Target, a MORN repeat variant from Flavobacterium: MKKLILLANIFFISIITYGQTTELINDAKKLKIVNIVKIIDSIGKEKKEGIVEGVIKYSHGKNRTFGWDAYYLTDENTKNPLRIRYGETKPNEIESLNLYYQNGTLIFGELKSITIDKKSKPIKEITKKYYFENSEIISPEDITDSNIDYILEKEKMLTKNIYK

Starting binder, a 70-residue minibinder: MRELLDRAYVVVMEFRDKDDDDDDDDWVEVYIRSYDEEPARRFADFLADLAAGNDLYFYAATEDVRLLRR

Predicted complex (target, then binder):
């Protein structure tokens, strides 16, 4: 019984430890990535995204429903991902993770966390941006930021199950 | 008629604790939906493998195709 309740909370809610963020900028690399992100967003305005979504429901106790969705924008020529927009509802948090790709490789992640109260009213919002080159973080340079590993594991899970 | 109807691939999964001796009927139900068949199947397979690795019984899956309403 307790394992089932824990499993339901874990399937679509990652266990994460937020670390401190320290940045040191390679401005030229970040600017290139920002420009690519803008181009991908422009494509997304005109092209249809795919969707996959899931819902977890308990059979006993509280009527709790936890949901996630992923919208995926695919390059029509290469069939590689261009963007994955992932959303997840956690017990006291709504999480949004937007992942951008170039040549099938992660270049940018935007992680947004909205803390909510019992009535789903927003209390606090945090947005963090992560820049990657060759699947390695280039900004922020604080490699102890636990969100980096979280983003890398989540993007692998998403691309594997959507594309492979 | 097809322009009004889309197909959605739906997988319904049920998990129970393997070590639970059935003194209650607690289980977790998972719904996965996509307009693309392969992502829905891959996520279902991923969750089934994850549950098995955590001593949870994957009890059932129902695969369905719906003529769409939203």
């Amino acid at each position: 019984m307790k394992k089932l309740i824990l499993l339901a909370n874990i399937f679509f809610i990652s266990i994460i430890t937020y670390g401190q963020t320290t940045e040191l900028i390679n401005d030229a690399k970040k600017l290139k990535i920002v420009n690519i992100v803008k181009i991908i967003d422009s494509i997304g305005k005109e092209k249809k995204e795919g969707i996959v979504e899931g819902v977890i429901k308990y059979s006993h106790g509280k009527n709790r429903t936890f949901g996630w969705d992923a919208y995926y924008l695919t390059d029509e020529n290469t069939k590689n991902p261009l963007r994955i927009r992932y959303g997840e509802t956690k017990p006291n948090e709504i999480e949004s993770l937007n992942l951008y790709y170039q040549n099938g490789t992660l270049i940018f992640g935007e992680l947004k966390s909205i803390t909510i109260d019992k009535k789903s009213k927003p209390i606090k919002e945090i947005t963090k941006k992560y820049y990657f080159e060759n699947s390695e973080i280039i900004s922020p340079e604080d490699i102890t930021d636990s969100n980096i590993d979280y983003i890398l594991e989540k993007e692998k899970m998403l691309t594997k199950n959507i594309y492979k | 008629m097809r322009e009004l109807l889309d197909r959605a691939y739906v997988v319904v999964m049920e998990f129970r604790d393997k070590d639970d001796d059935d003194d209650d009927d607690d289980w977790v139900e998972v719904y996965i939906r996509s307009y693309d068949e392969e992502p829905a199947r891959r996520f279902a397979d991923f969750l089934a493998d994850l549950a098995a690795g955590n001593d949870l019984y994957f009890y059932a899956a129902t695969e369905d195709v719906r003529l769409l309403r939203r």

The site has two parts: a stretch of target sheet running from G50 to Y58, with its flanking loops and nearby W68 and Y72, and a helix carrying M157, L158, N161 and I162. The starting binder pairs its second strand with the target's sheet through backbone hydrogen bonds and lays its helix against the target's helix. All structures and binding effects here are computed, not measured. The starting binder is the current lead until another design improves on it.

Design 1 changes Y to F at position 31. Binder Y31, on the pairing strand, makes a backbone hydrogen bond with target V55 and rests against target K57. Judged against the current lead, the edit confers essentially no change in predicted binding. F31 keeps the backbone bond and loses the K57 contact, which suggests that neither that contact nor the hydroxyl adds much. The edit is not kept.

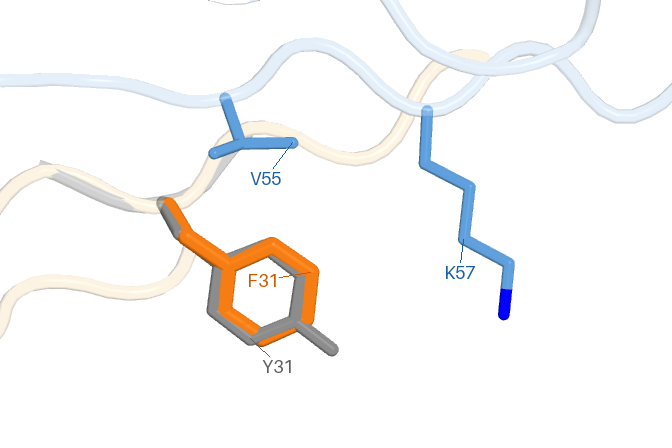
Y to F at position 31 beside target V55 and K57, with the old side chain gray, the new one orange and target residues blue. Here and below, any dashes link polar atoms that lie close in one sampled model; only those that persist from model to model count as bonds in the text.

Design 2 changes W to V at position 27. Binder W27 bonds to target S59 through its backbone and also lies against it. Following the edit, the binder is predicted to bind about as tightly as the current lead. V27 gives up the packing but preserves the hydrogen bonds, so the large ring appears dispensable. The lead is unchanged.

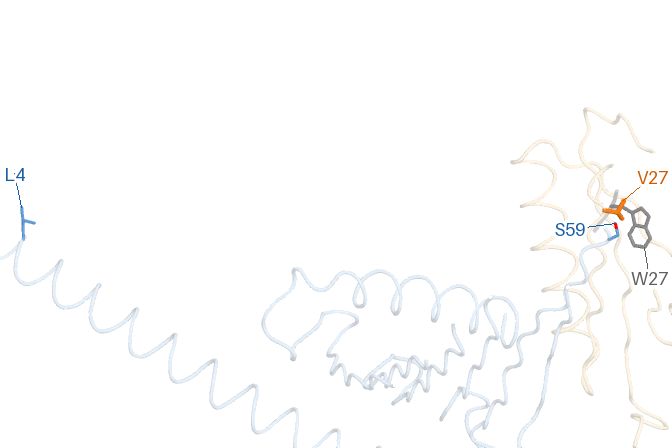
W to V at position 27, with target L4 and S59.

Design 3 changes S to T at position 34, F to W at position 46 and L to F at position 56. Binder S34 hydrogen-bonds to the backbone of target I51 and touches V52. F46, in the binder's helix, contacts target M157, while L56, on its third strand, has no lasting target contact. The edits are expected to lower affinity and are dropped. T34 retains the serine's contacts, W46 additionally reaches target N161, and F56 stays off the interface. However, binder P39 loses target V52, and binder R42 loses its bond to the target K164 backbone. The added bulk may shift the helix, though no single edit can be blamed.

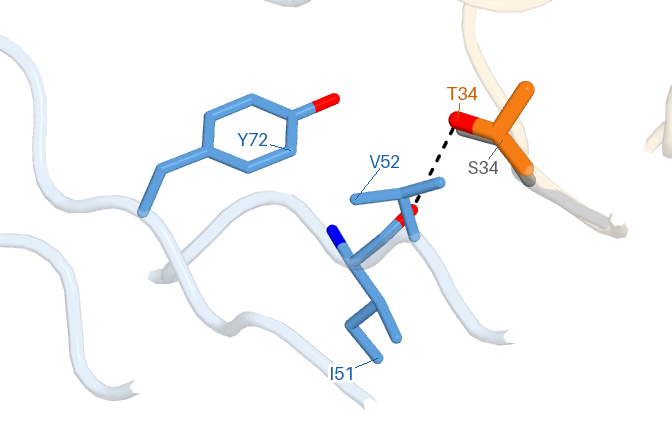
S to T at position 34, with target I51, V52 and Y72.

Design 4 changes Y to G at position 31, R to K at position 33 and D to W at position 36. Binder Y31 contacts target V55 and K57, R33 makes both a backbone bond and a salt bridge with target E53, and loop residue D36 hydrogen-bonds to target Y72. The set confers greatly diminished predicted binding and is discarded. No reliable placement of the binder emerges. Glycine can loosen a strand, lysine changes the geometry of a salt bridge, and tryptophan is far bulkier than aspartate, so any of the three could contribute.

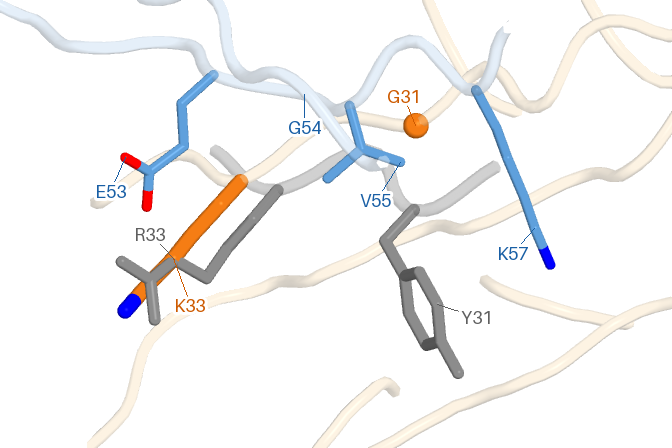
R to K at position 33 and Y to G at position 31, with target E53, G54, V55 and K57.

Design 5 changes D to L at position 36, where the binder's aspartate bonds to target Y72. Following this edit, the binder is predicted to bind far less tightly, and its position on the target becomes uncertain. Leucine cannot accept a hydrogen bond from the tyrosine hydroxyl, so this loop probably needs a polar partner for Y72. The lead retains D36.

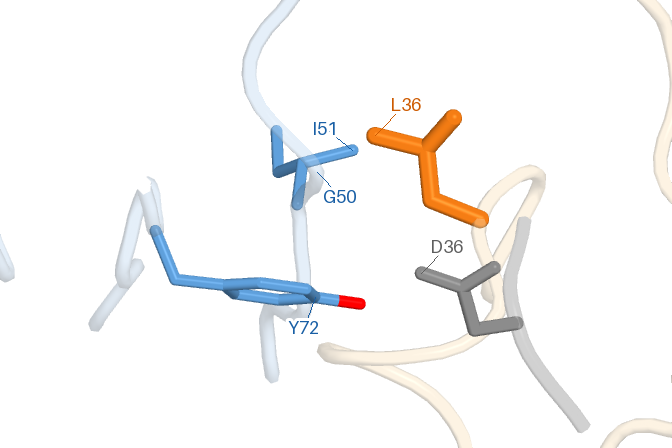
D to L at position 36, laid onto the earlier design's pose, with target G50, I51 and Y72.

Design 6 changes F to K at position 43. Binder F43 projects from the helix into a patch formed by target V52, W68, M157, N161 and I162. The edit is expected to lower affinity sharply, and it leaves no well-defined complex. The likely reason is that a charged, flexible chain replaces a ring in a mostly hydrophobic pocket between the target's sheet and helix. F43 stays.

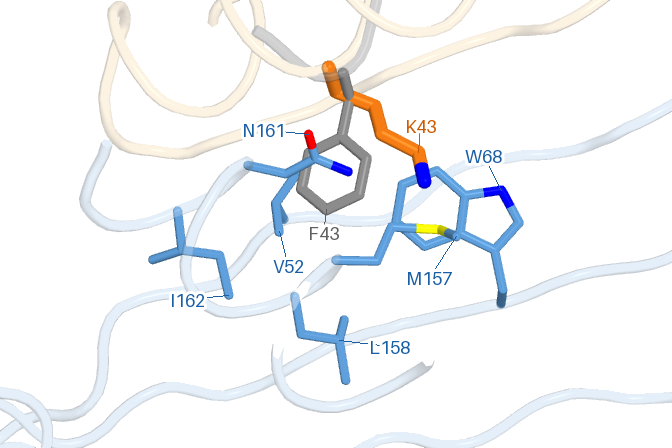
F to K at position 43, with target V52, W68, M157, L158, N161 and I162.

Design 7 changes D to E at position 26, F to H at position 43 and L to A at position 56. Binder D26, in the loop before the pairing strand, touches and hydrogen-bonds to target H60. F43 occupies the pocket, and L56 is away from the interface. Against the current lead, these edits confer diminished predicted binding and are set aside. The docking is too uncertain to read contacts from. A polar histidine suiting the pocket poorly would agree with the lysine result, but the other two edits may share the cost.

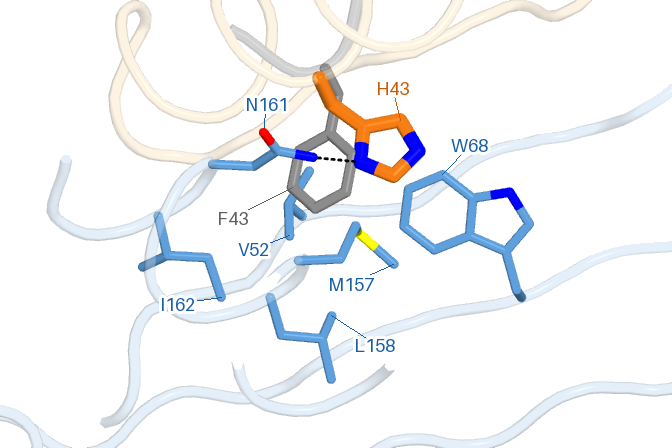
F to H at position 43, with target V52, W68, M157, L158, N161 and I162.

Design 8 changes D to P at position 17, D to R at position 25 and Y to L at position 31. Binder D17, on the first strand, has no regular target partner. The backbone of loop residue D25 bonds to target S59, and Y31 contacts target V55 and K57. With these edits, the binder is predicted to bind about as tightly as the current lead, which remains in place. P17 makes no contact, R25 only grazes S59, and L31 holds V55 without touching K57. Unless the effects cancel, the bond from position 25 and the ring at position 31 both seem expendable.

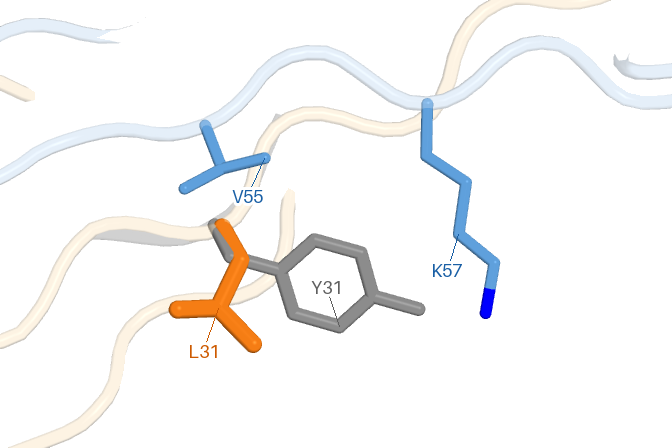
Y to L at position 31, with target V55 and K57.

Design 9 changes D to E at position 26, S to H at position 34 and F to M at position 46. In the lead, D26 engages target H60, S34 target I51 and V52, and F46 target M157. The combination is expected to lower affinity greatly and is not carried forward. The binder has no convincing position on the target. Histidine may crowd the space that the small serine occupies, but none of these edits is tested alone.

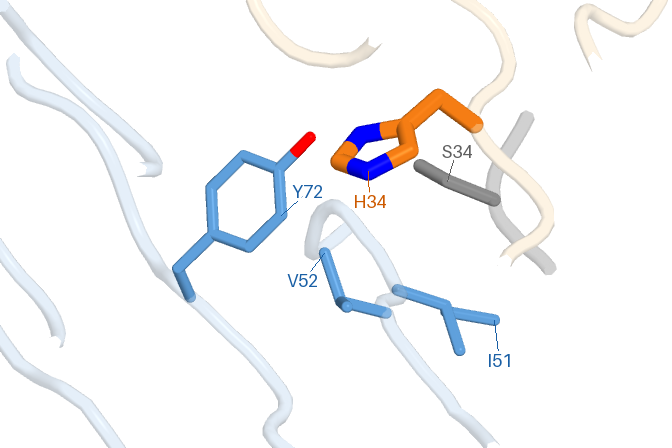
S to H at position 34, with target I51, V52 and Y72.

Design 10 changes R to K at position 42. From the binder's helix, R42 hydrogen-bonds to the backbones of target N161, I162 and K164 and lies against N161 and K164. The edit confers diminished predicted binding, with no dependable model of the complex. Charge is conserved, so shape is the likely issue: arginine's guanidinium can reach several carbonyls at the end of the target helix at once, which lysine's single amine does less well. R42 stays.

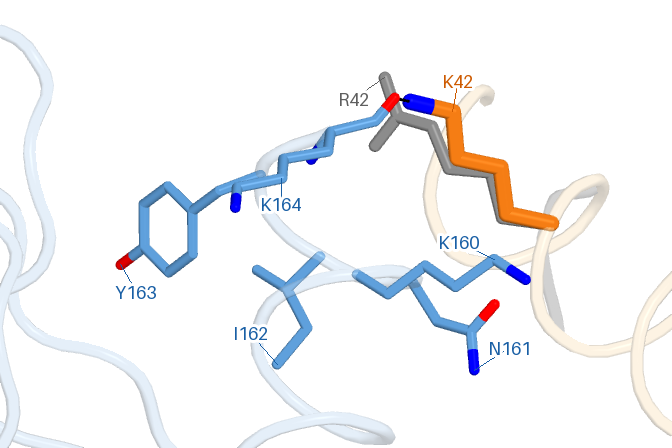
R to K at position 42, with target residues K160 through K164.

Design 11 changes Y to E at position 31, where the binder's tyrosine pairs with target V55 and leans on K57. Following the edit, the binder is predicted to bind much more tightly, and this design becomes the current lead. E31 keeps only the V55 backbone bond, while binder R70 gains a hydrogen bond to the backbone of target E49. Since phenylalanine and leucine bring no gain here, the negative charge may complement nearby target K57. No salt bridge appears, however, so the local contacts do not explain the size of the effect.

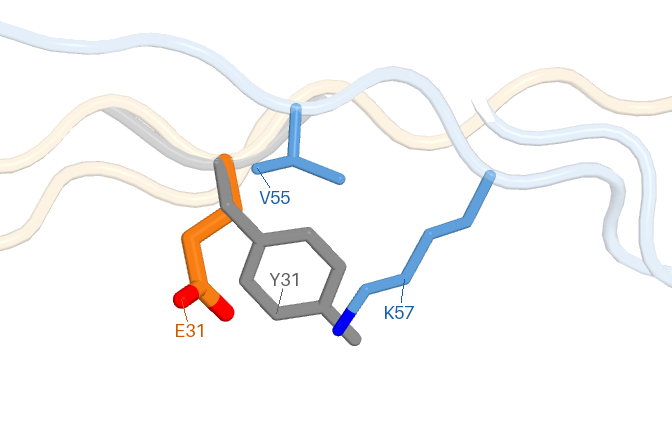
Y to E at position 31, with target V55 and K57.

Design 12, built on the E31 lead, changes D to S at position 36, the binder's hydrogen-bond partner for target Y72. The edit is expected to lower affinity and is dropped. S36 scarcely reaches Y72, and binder R70 loses its bond to target E49, although binder Y35 gains a backbone bond with target I51. Taken with the leucine result, this suggests that polarity alone is insufficient and that aspartate's reach and carboxylate both matter.

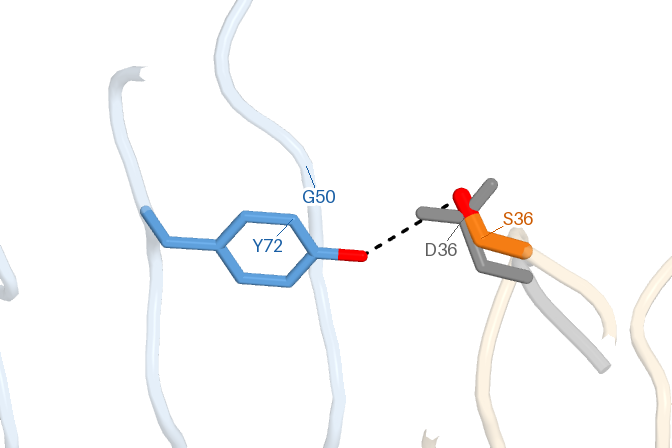
D to S at position 36, with target G50 and Y72.

Design 13 changes R to S at position 2, A to L at position 51 and N to E at position 54. Binder R2 and N54 are in loops and A51 is in the helix, and none has a persistent target contact. Judged against the current lead, the edits confer improved predicted binding, and all three join E31 in the new lead. The new residues also stay clear of the target, and the only added contact is binder W27 against target K57. An indirect effect on the fold, or a more negative charge facing a lysine-rich target, is possible, but the contacts settle neither the cause nor which edit matters.

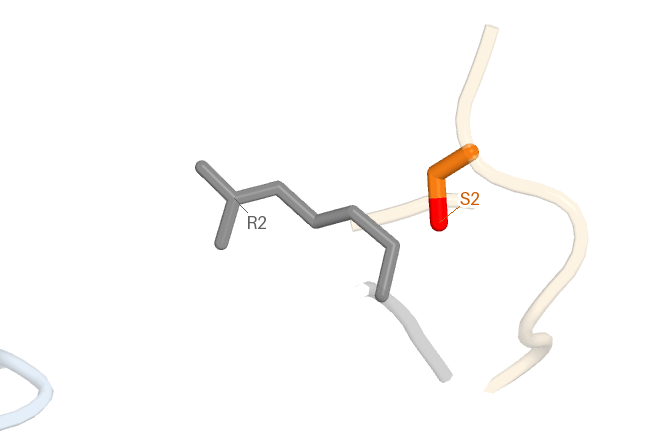
R to S at position 2, with the old binder laid onto the new pose and no target residue close enough to draw.

Design 14 changes W to P at position 27. Binder W27 now lies against target K57 and S59, besides bonding to S59 through its backbone. Following the edit, the binder is predicted to bind less tightly, so the lead stands. P27 holds no stable contact with the target. Proline lacks a backbone NH and fits strands poorly, which probably breaks the pairing that valine preserves.

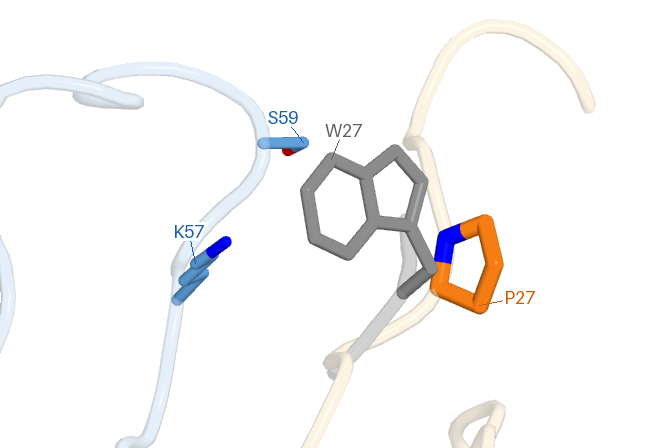
W to P at position 27, with target K57 and S59.

Design 15 changes E to N at position 3, L to K at position 5 and W to T at position 27. Binder E3 and L5 sit in the N-terminal loop without steady target partners, while W27 contacts target K57 and S59. The edits are expected to lower affinity and are not kept. N3 and K5 remain off the interface. T27 loses the packing but keeps the backbone bonds and adds a hydrogen bond to S59, while binder R70 loses its bond to target E49. This design alone cannot separate the three effects.

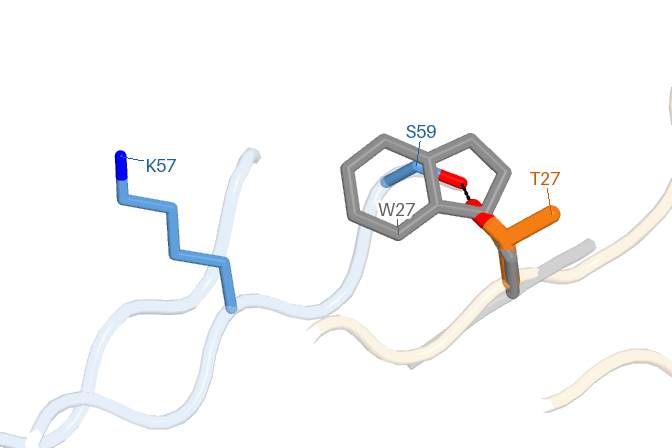
W to T at position 27 in design 15, with target K57 and S59.

Design 16 changes only W to T at position 27, replacing the binder's ring beside target K57 and S59. The edit confers about the same predicted binding as the current lead, which keeps W27. T27 again retains the backbone bonds and adds a bond to S59. The loss in design 15 therefore probably involves the edits at positions 3 and 5, perhaps through added positive charge or a disturbed fold.

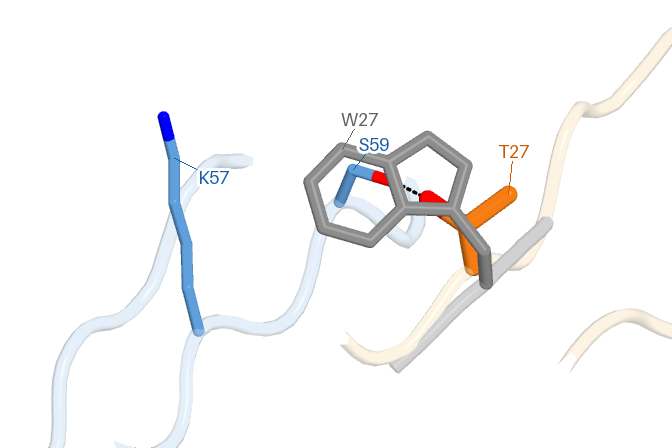
W to T at position 27 in design 16, with target K57 and S59.

The best overall is design 13, which carries S2, E31, L51 and E54. It has a confidently modelled interface and is predicted to bind far better than the starting binder.

Final sequence: MSELLDRAYVVVMEFRDKDDDDDDDDWVEVEIRSYDEEPARRFADFLADLLAGEDLYFYAATEDVRLLRR

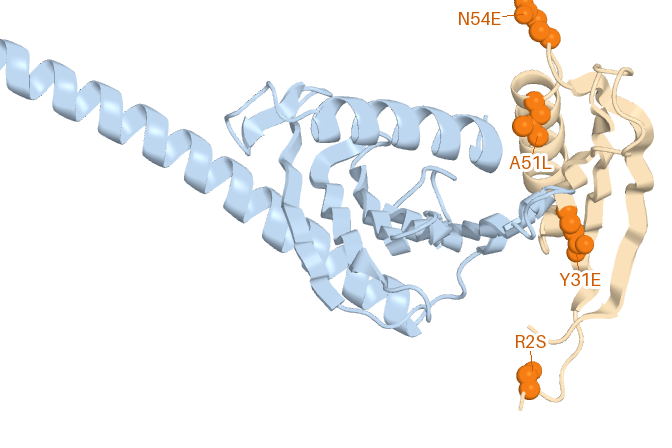
The whole final complex, with the target pale blue, the binder pale orange and the side chains that differ from the start as orange spheres.

For this target, the predictions favor an unbroken binder strand whose positions 27, 29, 31 and 33 pair with target S59, K57, V55 and E53. Position 27 accepts tryptophan, valine or threonine, but not proline. Position 31, near target K57, does best with glutamate among the residues tried. Beyond the strand, the predictions favor aspartate at 36 for target Y72, arginine at 42 for the backbone at the end of the target helix, and phenylalanine at 43 for the pocket around target V52, W68, M157 and I162. Binder D26, R33, S34 and F46 are reasonable to retain, though they are only ever edited in combination. The predictions argue against leucine or serine at 36, lysine at 42 and a charged side chain such as lysine at 43, and, less certainly, against added positive charge near the binder's N-terminus.